# Designing an antibody Fv against a Marinifilum helix-turn-helix protein

An arginine on a helix, next to a tyrosine and a turn away from an asparagine, marks this site on the helix-turn-helix type 11 domain-containing protein from Marinifilum. A hydrophobic patch lies nearby.

Target sequence: MNYEEFLKRMIYLKELIEKERTGTPEELANKLHISKSSVYRSINLLKNVGIPVDYSRAKGSYYLKKKKD

Starting Fv: VH: EVQLVESGGGLVQPGGSLRLSCAASGFTLSEYTINWVRQAPGKGLEWVGQIDDESQESTTHYAESVKGRFTISRDDSKNSLYLQMNSLKTEDTAVYYCARNANSEDPKAYWGQGTTVTVSS VL: DIVMTQTPLSLSVTPGQPASISCKSSQSLPKFFGKTFLNWVLQKPGQSPQRLIYEASKRESGVPDRFSGSGSGTDFTLKISRVEAEDVGVYYCMQSLEDWTFGQGTKLEIK

In silico complex, binder last:
């Protein structure tokens, strides 16, 4: 995958998180056509760049934490 | 304060195994991506691998030169990280560091003091 | 694979004079949400590495303002406006977006 496609996927992922529409990690893997392991790496990458991503079992989705820290 | 302390280095024969430890203090290790980096004598820094934080099932990644031989793991109860090294080669001789980069909680980077591994007949 | 190439590999500088180190990546480093994950790391003699610059141009806390980083895409530069004796060591550029890749290092010495 080239960097242009990688960036587009990461932007789309962030949009899904903002809307709380990712689904579970497995469902997200299917949406993005990547492995579950790649989903975890992608989420961790967002966190490493300062985007406050967390997962809600109740919602069955990733979401953005409110700034408190 | 925030510290990373490596241990477990030593002398080992080619084909042998060794487990390195990285003990963290001043922060919760499982909340960060942690990297292993090595430096062969007289050489530059070389990335070995990393373990993602626990919220992403602690996924591990490795440099091609160590893939299949090295395994990174974490013990949250001891706030410690491990590097299991199998099928060691003389080219694995190095000082091994654990390192933490920034995340959304803390932007600062930290490196341990290193532990020395010597692979020799 | 990304290759990071530093020039020069060795640099001898008179105290008080400027120094400049170049780092070139084999592939353009993307801006990821407006940030470039290019770092500069210093290893002083007998010490562990320490990060000086992150996001191409941001100084780590406690790093003197005589150190500055710049660049984008494939070309990055670390400048020291006035070299001091404490600046001796080996300087590495490294990319840190996903996995990490280091340059070969640039040894800085006092002339």
């Amino acid at each position: 995958m080239n960097y242009e496609e990688f960036l587009k996927r990461m932007i789309y992922l962030k949009e899904l998180i903002e809307k709380e529409r990712t689904g579970t990690p497995e469902e997200l893997a299917n949406k993005l056509h990547i492995s579950k392991s790649s989903v975890y790496r992608s989420i961790n990458l967002l966190k490493n760049v300062g985007i406050p991503v967390d997962y809600s079992r109740a919602k069955g989705s990733y979401y953005l934490k409110k700034k408190k820290d | 304060e925030v510290q990373l302390v490596e241990s477990g280095g030593g002398l080992v024969q080619p084909g042998g195994s060794l487990r390195l430890s990285c003990a963290a203090s001043g922060f919760t290790l499982s909340e960060y991506t942690i990297n292993w980096v090595r430096q062969a004598p007289g050489k530059g820094l070389e990335w070995v691998g990393q373990i993602d934080d626990e919220s992403q099932e602690s996924t591990t990644h490795y440099a091609e030169s160590v893939k299949g031989r090295f395994t990174i793991s974490r013990d949250d109860s001891k706030n410690s990280l491990y590097l299991q090294m199998n099928s060691l080669k003389t080219e694995d001789t190095a000082v091994y560091y654990c390192a933490r980069n920034a995340n959304s909680e803390d932007p600062k980077a930290y490196w341990g003091q290193g532990t020395t591994v010597t692979v020799s007949s | 694979d990304i290759v990071m190439t530093q020039t020069p590999l060795s640099l001898s500088v008179t105290p008080g004079q400027p120094a400049s180190i170049s780092c070139k990546s084999s592939q353009s480093l993307p801006k990821f949400f407006g940030k470039t994950f290019l770092n500069w790391v210093l290893q002083k003699p007998g010490q562990s590495p320490q990060r000086l610059i992150y996001e191409a141009s941001k100084r780590e806390s406690g790093v003197p303002d005589r150190f500055s980083g710049s660049g984008s895409g494939t070309d990055f530069t670390l400048k020291i406006s006035r070299v001091e004796a404490e600046d001796v060591g080996v300087y590495y550029c490294m990319q840190s977006l996903e996995d990490w890749t280091f340059g070969q290092g640039t040894k800085l010495e006092i002339k």

The structures here are computed, so every effect on binding is a prediction, not a measurement.

Numbering is sequential along each chain. Binder residues are labelled heavy-chain or light-chain, and unlabelled ones, such as that arginine, Arg41, are the target's. Each candidate is built from and compared with the reference, the best design so far, initially the starting Fv.

## Candidate 1

Leucine goes in place of light-chain Lys35, which hydrogen-bonds to the Val49 backbone, and isoleucine in place of light-chain Leu97, which grazes Phe6 and Leu45. Predicted affinity is lower, and neither change is kept. No reliable pose emerges to explain why.

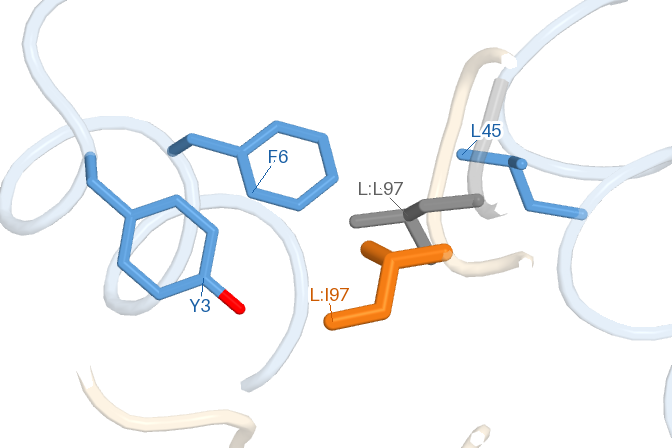
Isoleucine in place of light-chain Leu97, with the old side chain gray, the new one orange and target Tyr3, Phe6 and Leu45 blue. Throughout, dashed lines are the polar contacts of just the one model drawn; the text counts only contacts that most of the models share.

## Candidate 2

This candidate has alanine in place of heavy-chain Glu57, which rests on Tyr40, and histidine in place of heavy-chain Ala102, which brushes Asn48. Glutamine replaces light-chain Phe33, which lies against Met10, Ile11, Lys14, Leu46 and Ile51. The reference stays, as predicted affinity is lower. The pose is uncertain, but polar glutamine may suit that largely hydrophobic patch poorly.

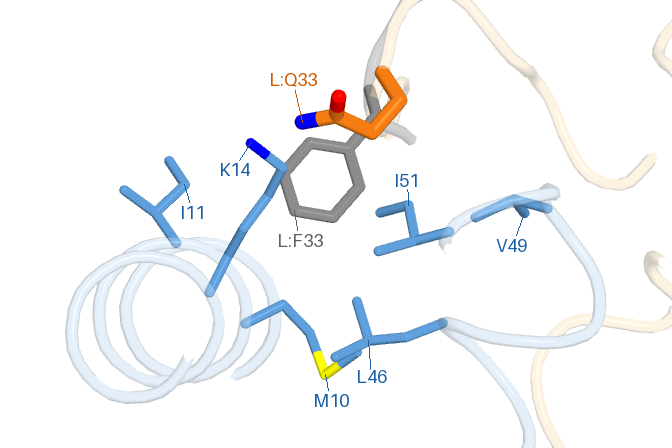
Glutamine in place of light-chain Phe33, with Met10, Ile11 and Leu46.

## Candidate 3

Serine comes in place of heavy-chain Asp52, which salt-bridges Arg41 and hydrogen-bonds to Asn44. Tryptophan replaces heavy-chain Asn103, which skims Lys47 and Asn48, and methionine replaces light-chain Leu97, which skims Phe6 and Leu45. Predicted affinity is about the same, so the reference stands. Both new large side chains pack more fully, perhaps offsetting the bonds that serine gives up.

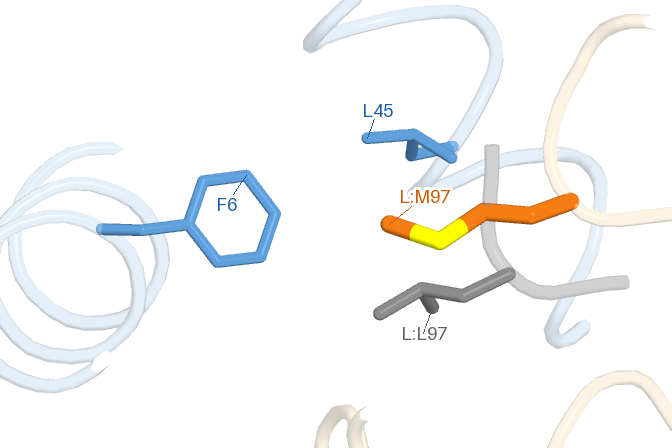
Methionine in place of light-chain Leu97, with Phe6 and Leu45.

## Candidate 4

The changes are asparagine in place of heavy-chain Asp52 and methionine in place of heavy-chain Glu105, which salt-bridge Arg41 and Lys65 respectively, plus histidine in place of light-chain Phe37, which touches Val49. Predicted affinity is much lower, and all are dropped. Removing both charges may contribute, though the complex cannot be modelled confidently.

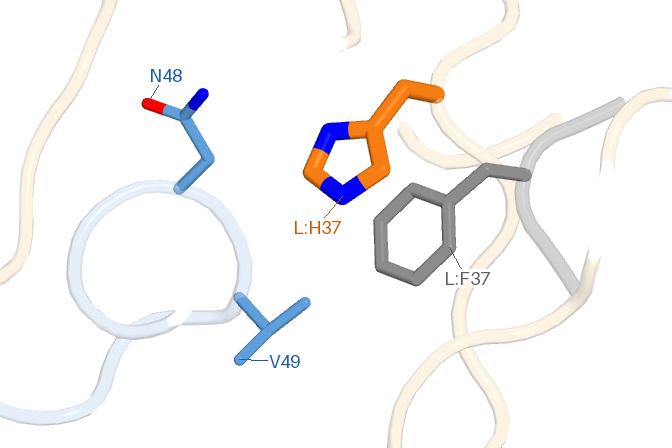
Histidine in place of light-chain Phe37, with Asn48 and Val49.

## Candidate 5

Aspartate stands in place of heavy-chain Ser55, which hydrogen-bonds to Lys47, and leucine in place of heavy-chain Gln56, which contacts Tyr40, Ile43, Asn44 and Tyr62. Phenylalanine replaces light-chain Pro30, on Tyr3, and threonine replaces light-chain Phe33, on the Ile11 patch. With much lower predicted affinity, the candidate is discarded. Its placement is unresolved, but losing the light-chain Phe33 ring is again a suspect.

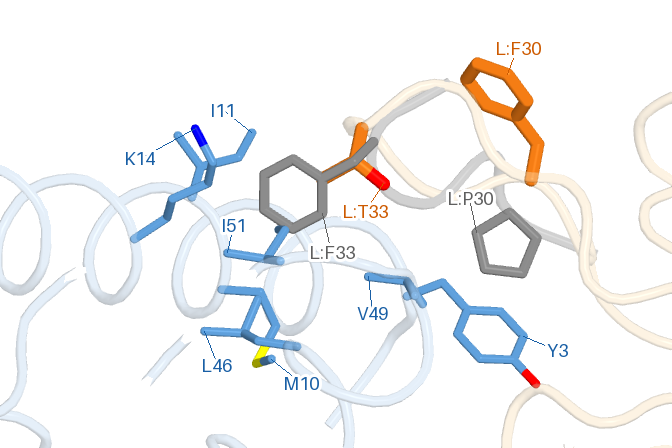
Threonine and phenylalanine in place of light-chain Phe33 and Pro30, laid onto the earlier pose, with Tyr3, Ile11 and Leu46.

## Candidate 6

Here tyrosine is in place of heavy-chain Asn103, which grazes Lys47 and Asn48. Glutamine and tryptophan replace light-chain Lys35 and Phe37, both touching Val49, and aspartate replaces light-chain Glu98, which salt-bridges Arg41 and leans on Phe6 and Leu45. Predicted affinity comes out lower, leaving the reference unchanged. Without a dependable pose, the cause stays open.

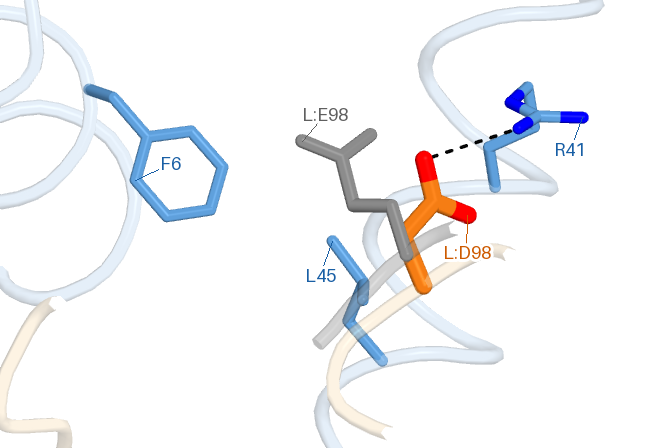
Aspartate in place of light-chain Glu98, with Phe6, Arg41 and Leu45.

## Candidate 7

CDR-H2 takes leucine in place of heavy-chain Asp52 (bonded to Arg41 and Asn44), glutamine in place of heavy-chain Ser55 (bonded to Lys47) and asparagine in place of heavy-chain Gln56 (contacting Tyr40, Ile43, Asn44 and Tyr62). In CDR-H3, arginine replaces heavy-chain Pro107, which has no lasting contact. Predicted affinity is much higher, and this becomes the reference.

The leucine lies across Tyr40, Arg41 and Asn44, the glutamine hydrogen-bonds to Lys47 and Asp54, and the asparagine stays on Tyr40 and Ile43. The arginine bonds to the Asn48 backbone. Broader packing and longer-reaching polar groups plausibly outweigh the lost salt bridge, though no single change can be credited.

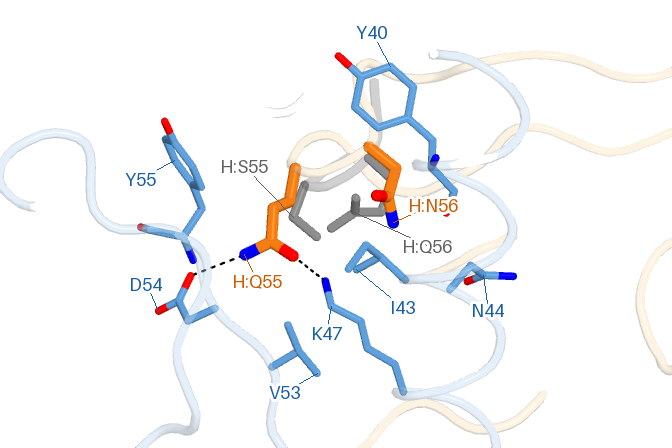
Asparagine and glutamine in place of heavy-chain Gln56 and Ser55, with Tyr40, Ile43, Lys47 and Asp54.

## Candidate 8

Tyrosine goes in place of both heavy-chain Asp53, which salt-bridges Lys47, and light-chain Phe32, which sits among Phe6, Leu7, Met10 and Leu45. The pair gives much lower predicted affinity and is dropped. Light-chain Tyr32 trades Met10 for Tyr3, heavy-chain Tyr53 finds no stable partner, and heavy-chain Gln55 loses its hydrogen bonds. Disruption around Lys47 is a likely cause.

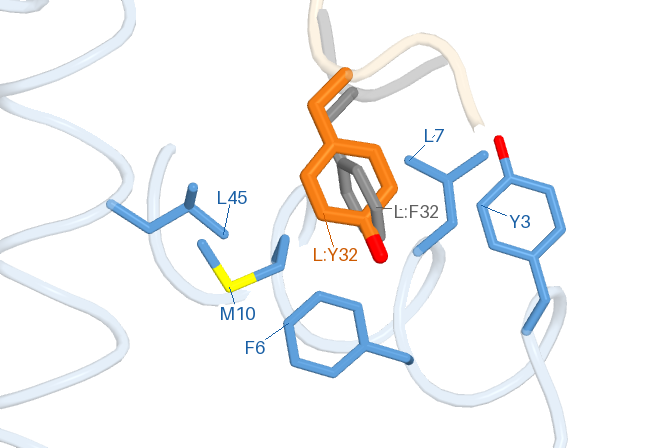
Tyrosine in place of light-chain Phe32, with Tyr3, Phe6, Leu7 and Met10.

## Candidate 9

Methionine is in place of heavy-chain Gln50, which hydrogen-bonds to Arg41. Glycine replaces heavy-chain Ser104, which bonds backbone to backbone with Lys47 and touches Gly50 and Pro52, and tyrosine replaces heavy-chain Arg107, bonded to Asn48. Predicted affinity is lower, so the reference holds. None of the new residues engages the target steadily, which probably explains the decline.

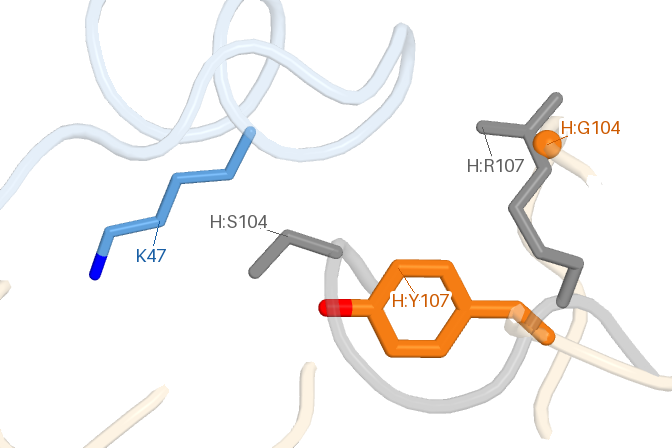
Glycine and tyrosine in place of heavy-chain Ser104 and Arg107, with Lys47 and the old binder laid onto the new pose.

## Candidate 10

This candidate carries valine in place of heavy-chain Thr33, which hydrogen-bonds to Asn44, and aspartate in place of heavy-chain Asn103, which just reaches Lys47. It has lower predicted affinity and is set aside. The valine only brushes Asn44, the aspartate only brushes Asn48, and CDR-H2 loses some packing. Valine has threonine's shape without its hydroxyl, so the missing bond may matter.

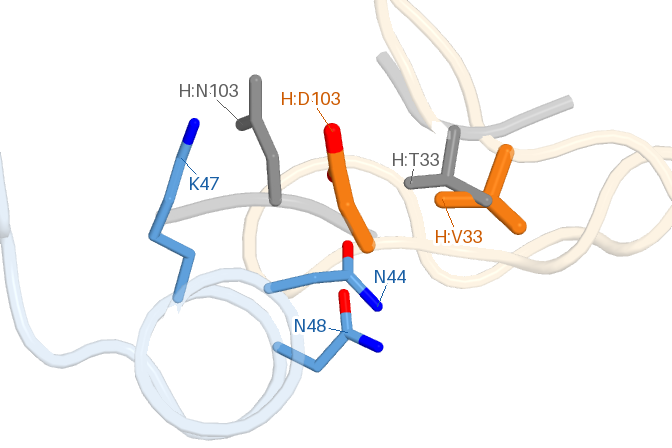
Valine and aspartate in place of heavy-chain Thr33 and Asn103, with Asn44, Lys47 and Asn48.

## Candidate 11

Tyrosine in place of heavy-chain Asp53, the partner of Lys47, now accompanies phenylalanine in place of light-chain Glu98, which rests on Arg41. Predicted affinity is much lower, and neither is retained. The pose shifts, with the phenylalanine against Met1, Phe6, Arg41 and Leu45. As in candidate 8, the Lys47 salt bridge and the heavy-chain Gln55 bonds vanish, casting suspicion on the shared tyrosine.

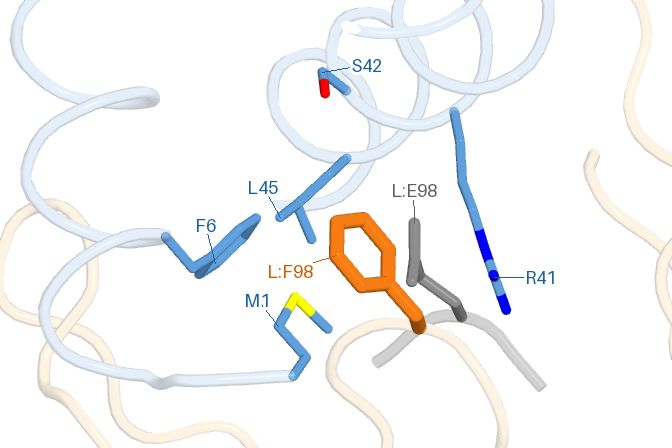
Phenylalanine in place of light-chain Glu98, with Met1, Phe6, Arg41 and Leu45.

## Candidate 12

Threonine comes in place of both heavy-chain Asn56, on Tyr40 and Ile43, and light-chain Ser28, which grazes Tyr3. Isoleucine replaces light-chain Pro30, which presses on Tyr3. The reference remains, since predicted affinity is much lower. Heavy-chain Thr56 and light-chain Ile30 keep the same partners, and light-chain Thr28 has no steady one. These local contacts explain little, though heavy-chain Gln50 and Leu52 both lose their hold on Arg41.

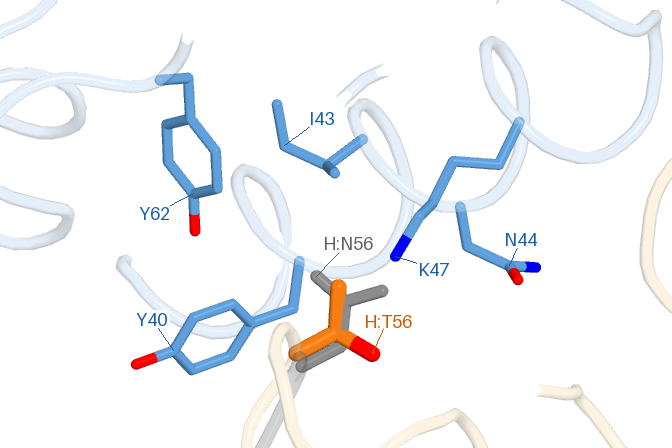
Threonine in place of heavy-chain Asn56, with Tyr40, Ile43 and Tyr62.

## Candidate 13

CDR-H3 receives glutamate in place of heavy-chain Asn101, which lacks a consistent contact, and proline in place of heavy-chain Ala102, which brushes Asn48. Predicted affinity is higher, and both changes enter the reference. The glutamate hydrogen-bonds to Asn44 and Asn48, while the proline settles against Asn48. The longer side chain probably brings the target's amides within reach, and proline may stiffen the loop, but their shares cannot be separated.

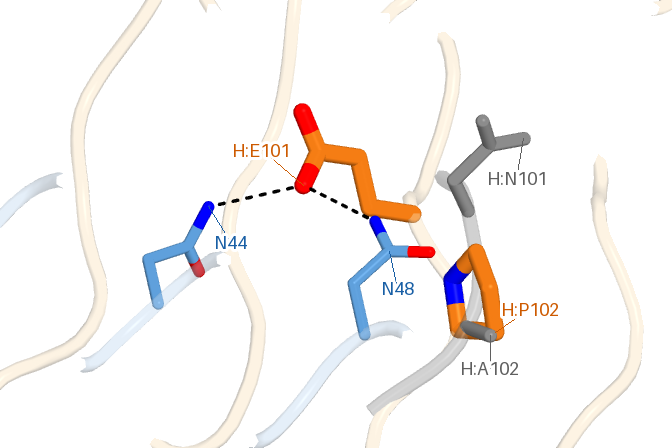
Glutamate and proline in place of heavy-chain Asn101 and Ala102, with Asn44 and Asn48.

## Candidate 14

Arginine goes in place of heavy-chain Glu57, on Tyr40, and aspartate in place of heavy-chain Glu105, paired with Lys65. Isoleucine replaces light-chain Leu38, which has no regular target partner. Predicted affinity is essentially unchanged, and the reference stays. The Tyr40 packing and Lys65 salt bridge persist, suggesting some tolerance at these positions.

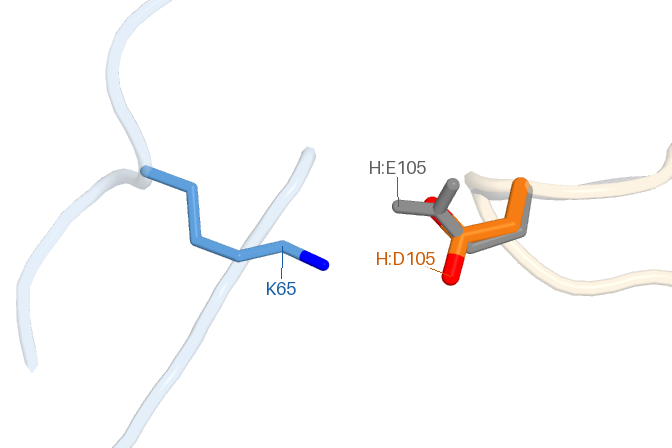
Aspartate in place of heavy-chain Glu105, with Lys65.

## Candidate 15

The changes are asparagine in place of heavy-chain Thr33, bonded to Asn44, and serine in place of light-chain Leu97, now packed against Phe6 and Leu45. Much lower predicted affinity rules the pair out. No trustworthy pose is available, but a small, polar serine would be expected to cover those hydrophobic residues poorly.

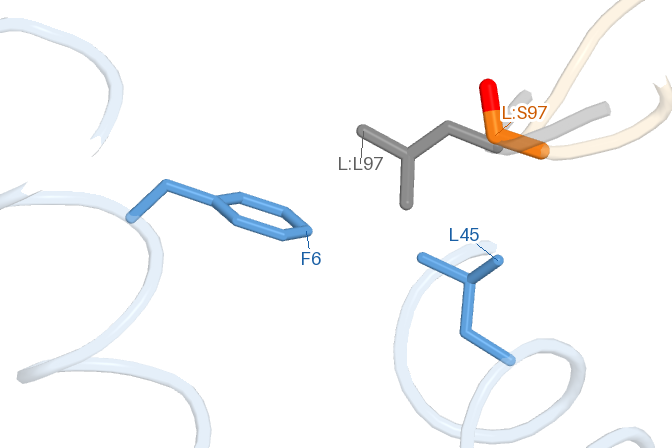
Serine in place of light-chain Leu97, with Phe6 and Leu45.

## Candidate 16

Glutamine stands in place of heavy-chain Glu101, bonded to Asn44 and Asn48, and phenylalanine in place of heavy-chain Arg107, which contacts the Asn48 backbone and Val49. Glutamine also replaces light-chain Lys35, on Val49, and aspartate replaces light-chain Glu98, on Arg41. Predicted affinity is lower, and nothing carries forward.

Light-chain Gln35 bonds to the Val49 backbone and light-chain Asp98 salt-bridges Arg41. However, both changed heavy-chain positions stop hydrogen-bonding to Asn48, and heavy-chain Ser104 loses its bond to Lys47. These losses may outweigh the gains.

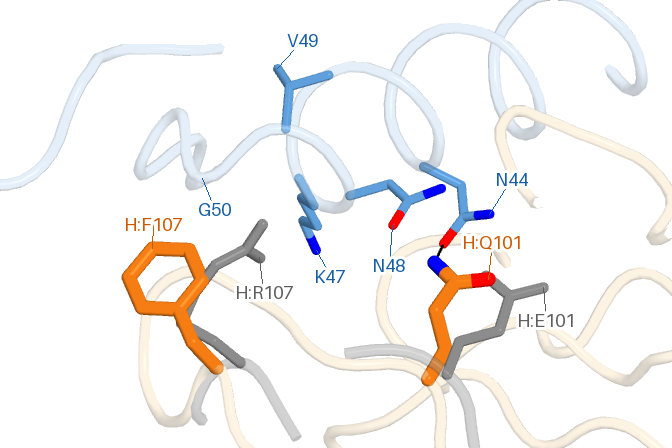
Phenylalanine and glutamine in place of heavy-chain Arg107 and Glu101, with Asn44, Asn48 and Gly50.

## Candidate 17

Leucine goes in place of light-chain Phe32 (on Phe6, Leu7, Met10 and Leu45), light-chain Phe37 (on Leu45, Asn48 and Val49) and light-chain Glu98 (on Arg41). With higher predicted affinity, this becomes the reference.

Light-chain Leu32 keeps Leu7, Met10 and Leu45, light-chain Leu37 keeps Val49, and light-chain Leu98 adds Met1 and Phe6 to Arg41. Light-chain Lys35 regains its bond to the Val49 backbone. Aliphatic side chains may fit this hydrophobic surface better as a set, though none is tested alone.

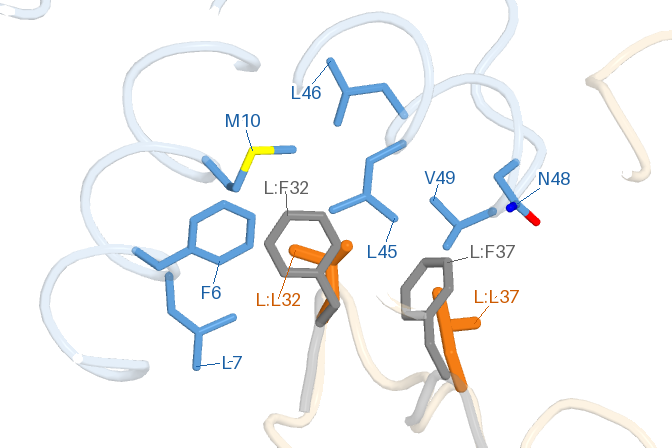
Leucine in place of light-chain Phe32 and Phe37, with Leu7, Met10, Leu45 and Val49.

## Candidate 18

Serine is in place of heavy-chain Thr33, bonded to Asn44, and asparagine in place of heavy-chain Leu52, on Tyr40 and Asn44. Tyrosine replaces heavy-chain Asn56, on Tyr40 and Ile43. Predicted affinity is lower, so the reference stands. The serine keeps the bond and the asparagine touches Arg41 and Asn44, but the tyrosine turns to Pro25 and Tyr55. Hydrogen bonds lost elsewhere, to Asn44, Lys47 and Val49, may account for the drop.

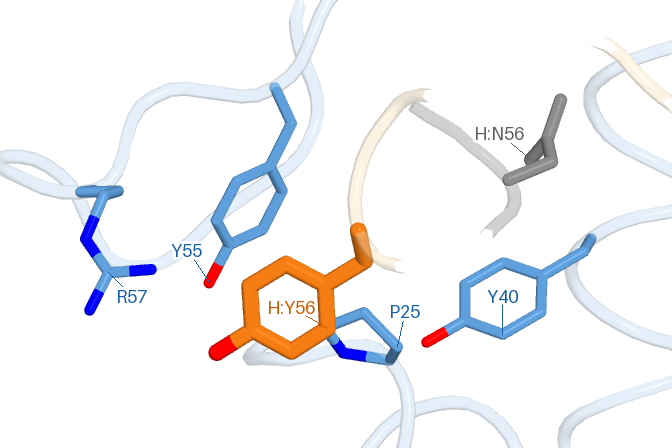
Tyrosine in place of heavy-chain Asn56, with Pro25, Tyr40 and Tyr55 and the old binder laid onto the new pose.

## The resulting design

Candidate 17 is the best overall, with much higher predicted affinity than the starting Fv and a confidently modelled interface. It combines the changes of candidates 7, 13 and 17.

Final Fv: VH: EVQLVESGGGLVQPGGSLRLSCAASGFTLSEYTINWVRQAPGKGLEWVGQILDEQNESTTHYAESVKGRFTISRDDSKNSLYLQMNSLKTEDTAVYYCAREPNSEDRKAYWGQGTTVTVSS VL: DIVMTQTPLSLSVTPGQPASISCKSSQSLPKLFGKTLLNWVLQKPGQSPQRLIYEASKRESGVPDRFSGSGSGTDFTLKISRVEAEDVGVYYCMQSLLDWTFGQGTKLEIK

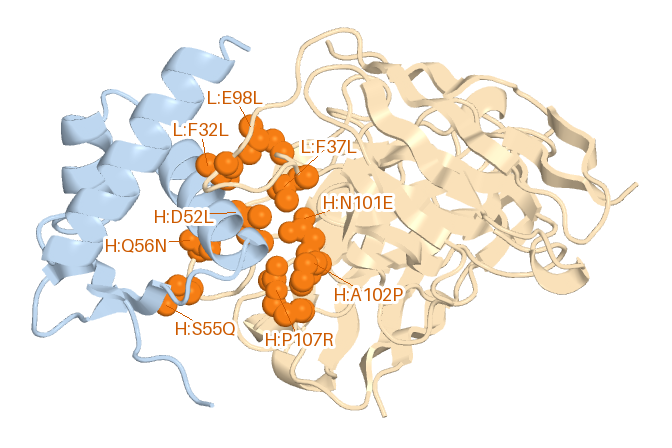
The final complex, with the target pale blue, the binder pale orange and side chains that differ from the start as orange spheres.

## What this target wants

Around Asn44, Lys47 and Asn48, the predictions favor a polar network: a hydroxyl at heavy-chain position 33, carboxylates at heavy-chain 53 and 101, long hydrogen-bond donors at heavy-chain 55 and 107, and the backbone bond of heavy-chain Ser104. Heavy-chain Leu52 and Asn56 cover Tyr40, and either acidic residue at heavy-chain 105 can pair with Lys65. Arg41 is held by heavy-chain Gln50 and His61 and light-chain Asp99.

On the hydrophobic face, they favor an aromatic ring at light-chain 33, against Ile11, Leu46 and Ile51, and leucines at light-chain 32, 37, 97 and 98, spanning Phe6, Leu7, Met10, Leu45 and Val49.

They disfavor designs with polar residues at light-chain 33 or 97, tyrosine at heavy-chain 53 or 56, or aromatic rings at heavy-chain 107. Because every candidate combines changes, these preferences for individual positions remain inferences.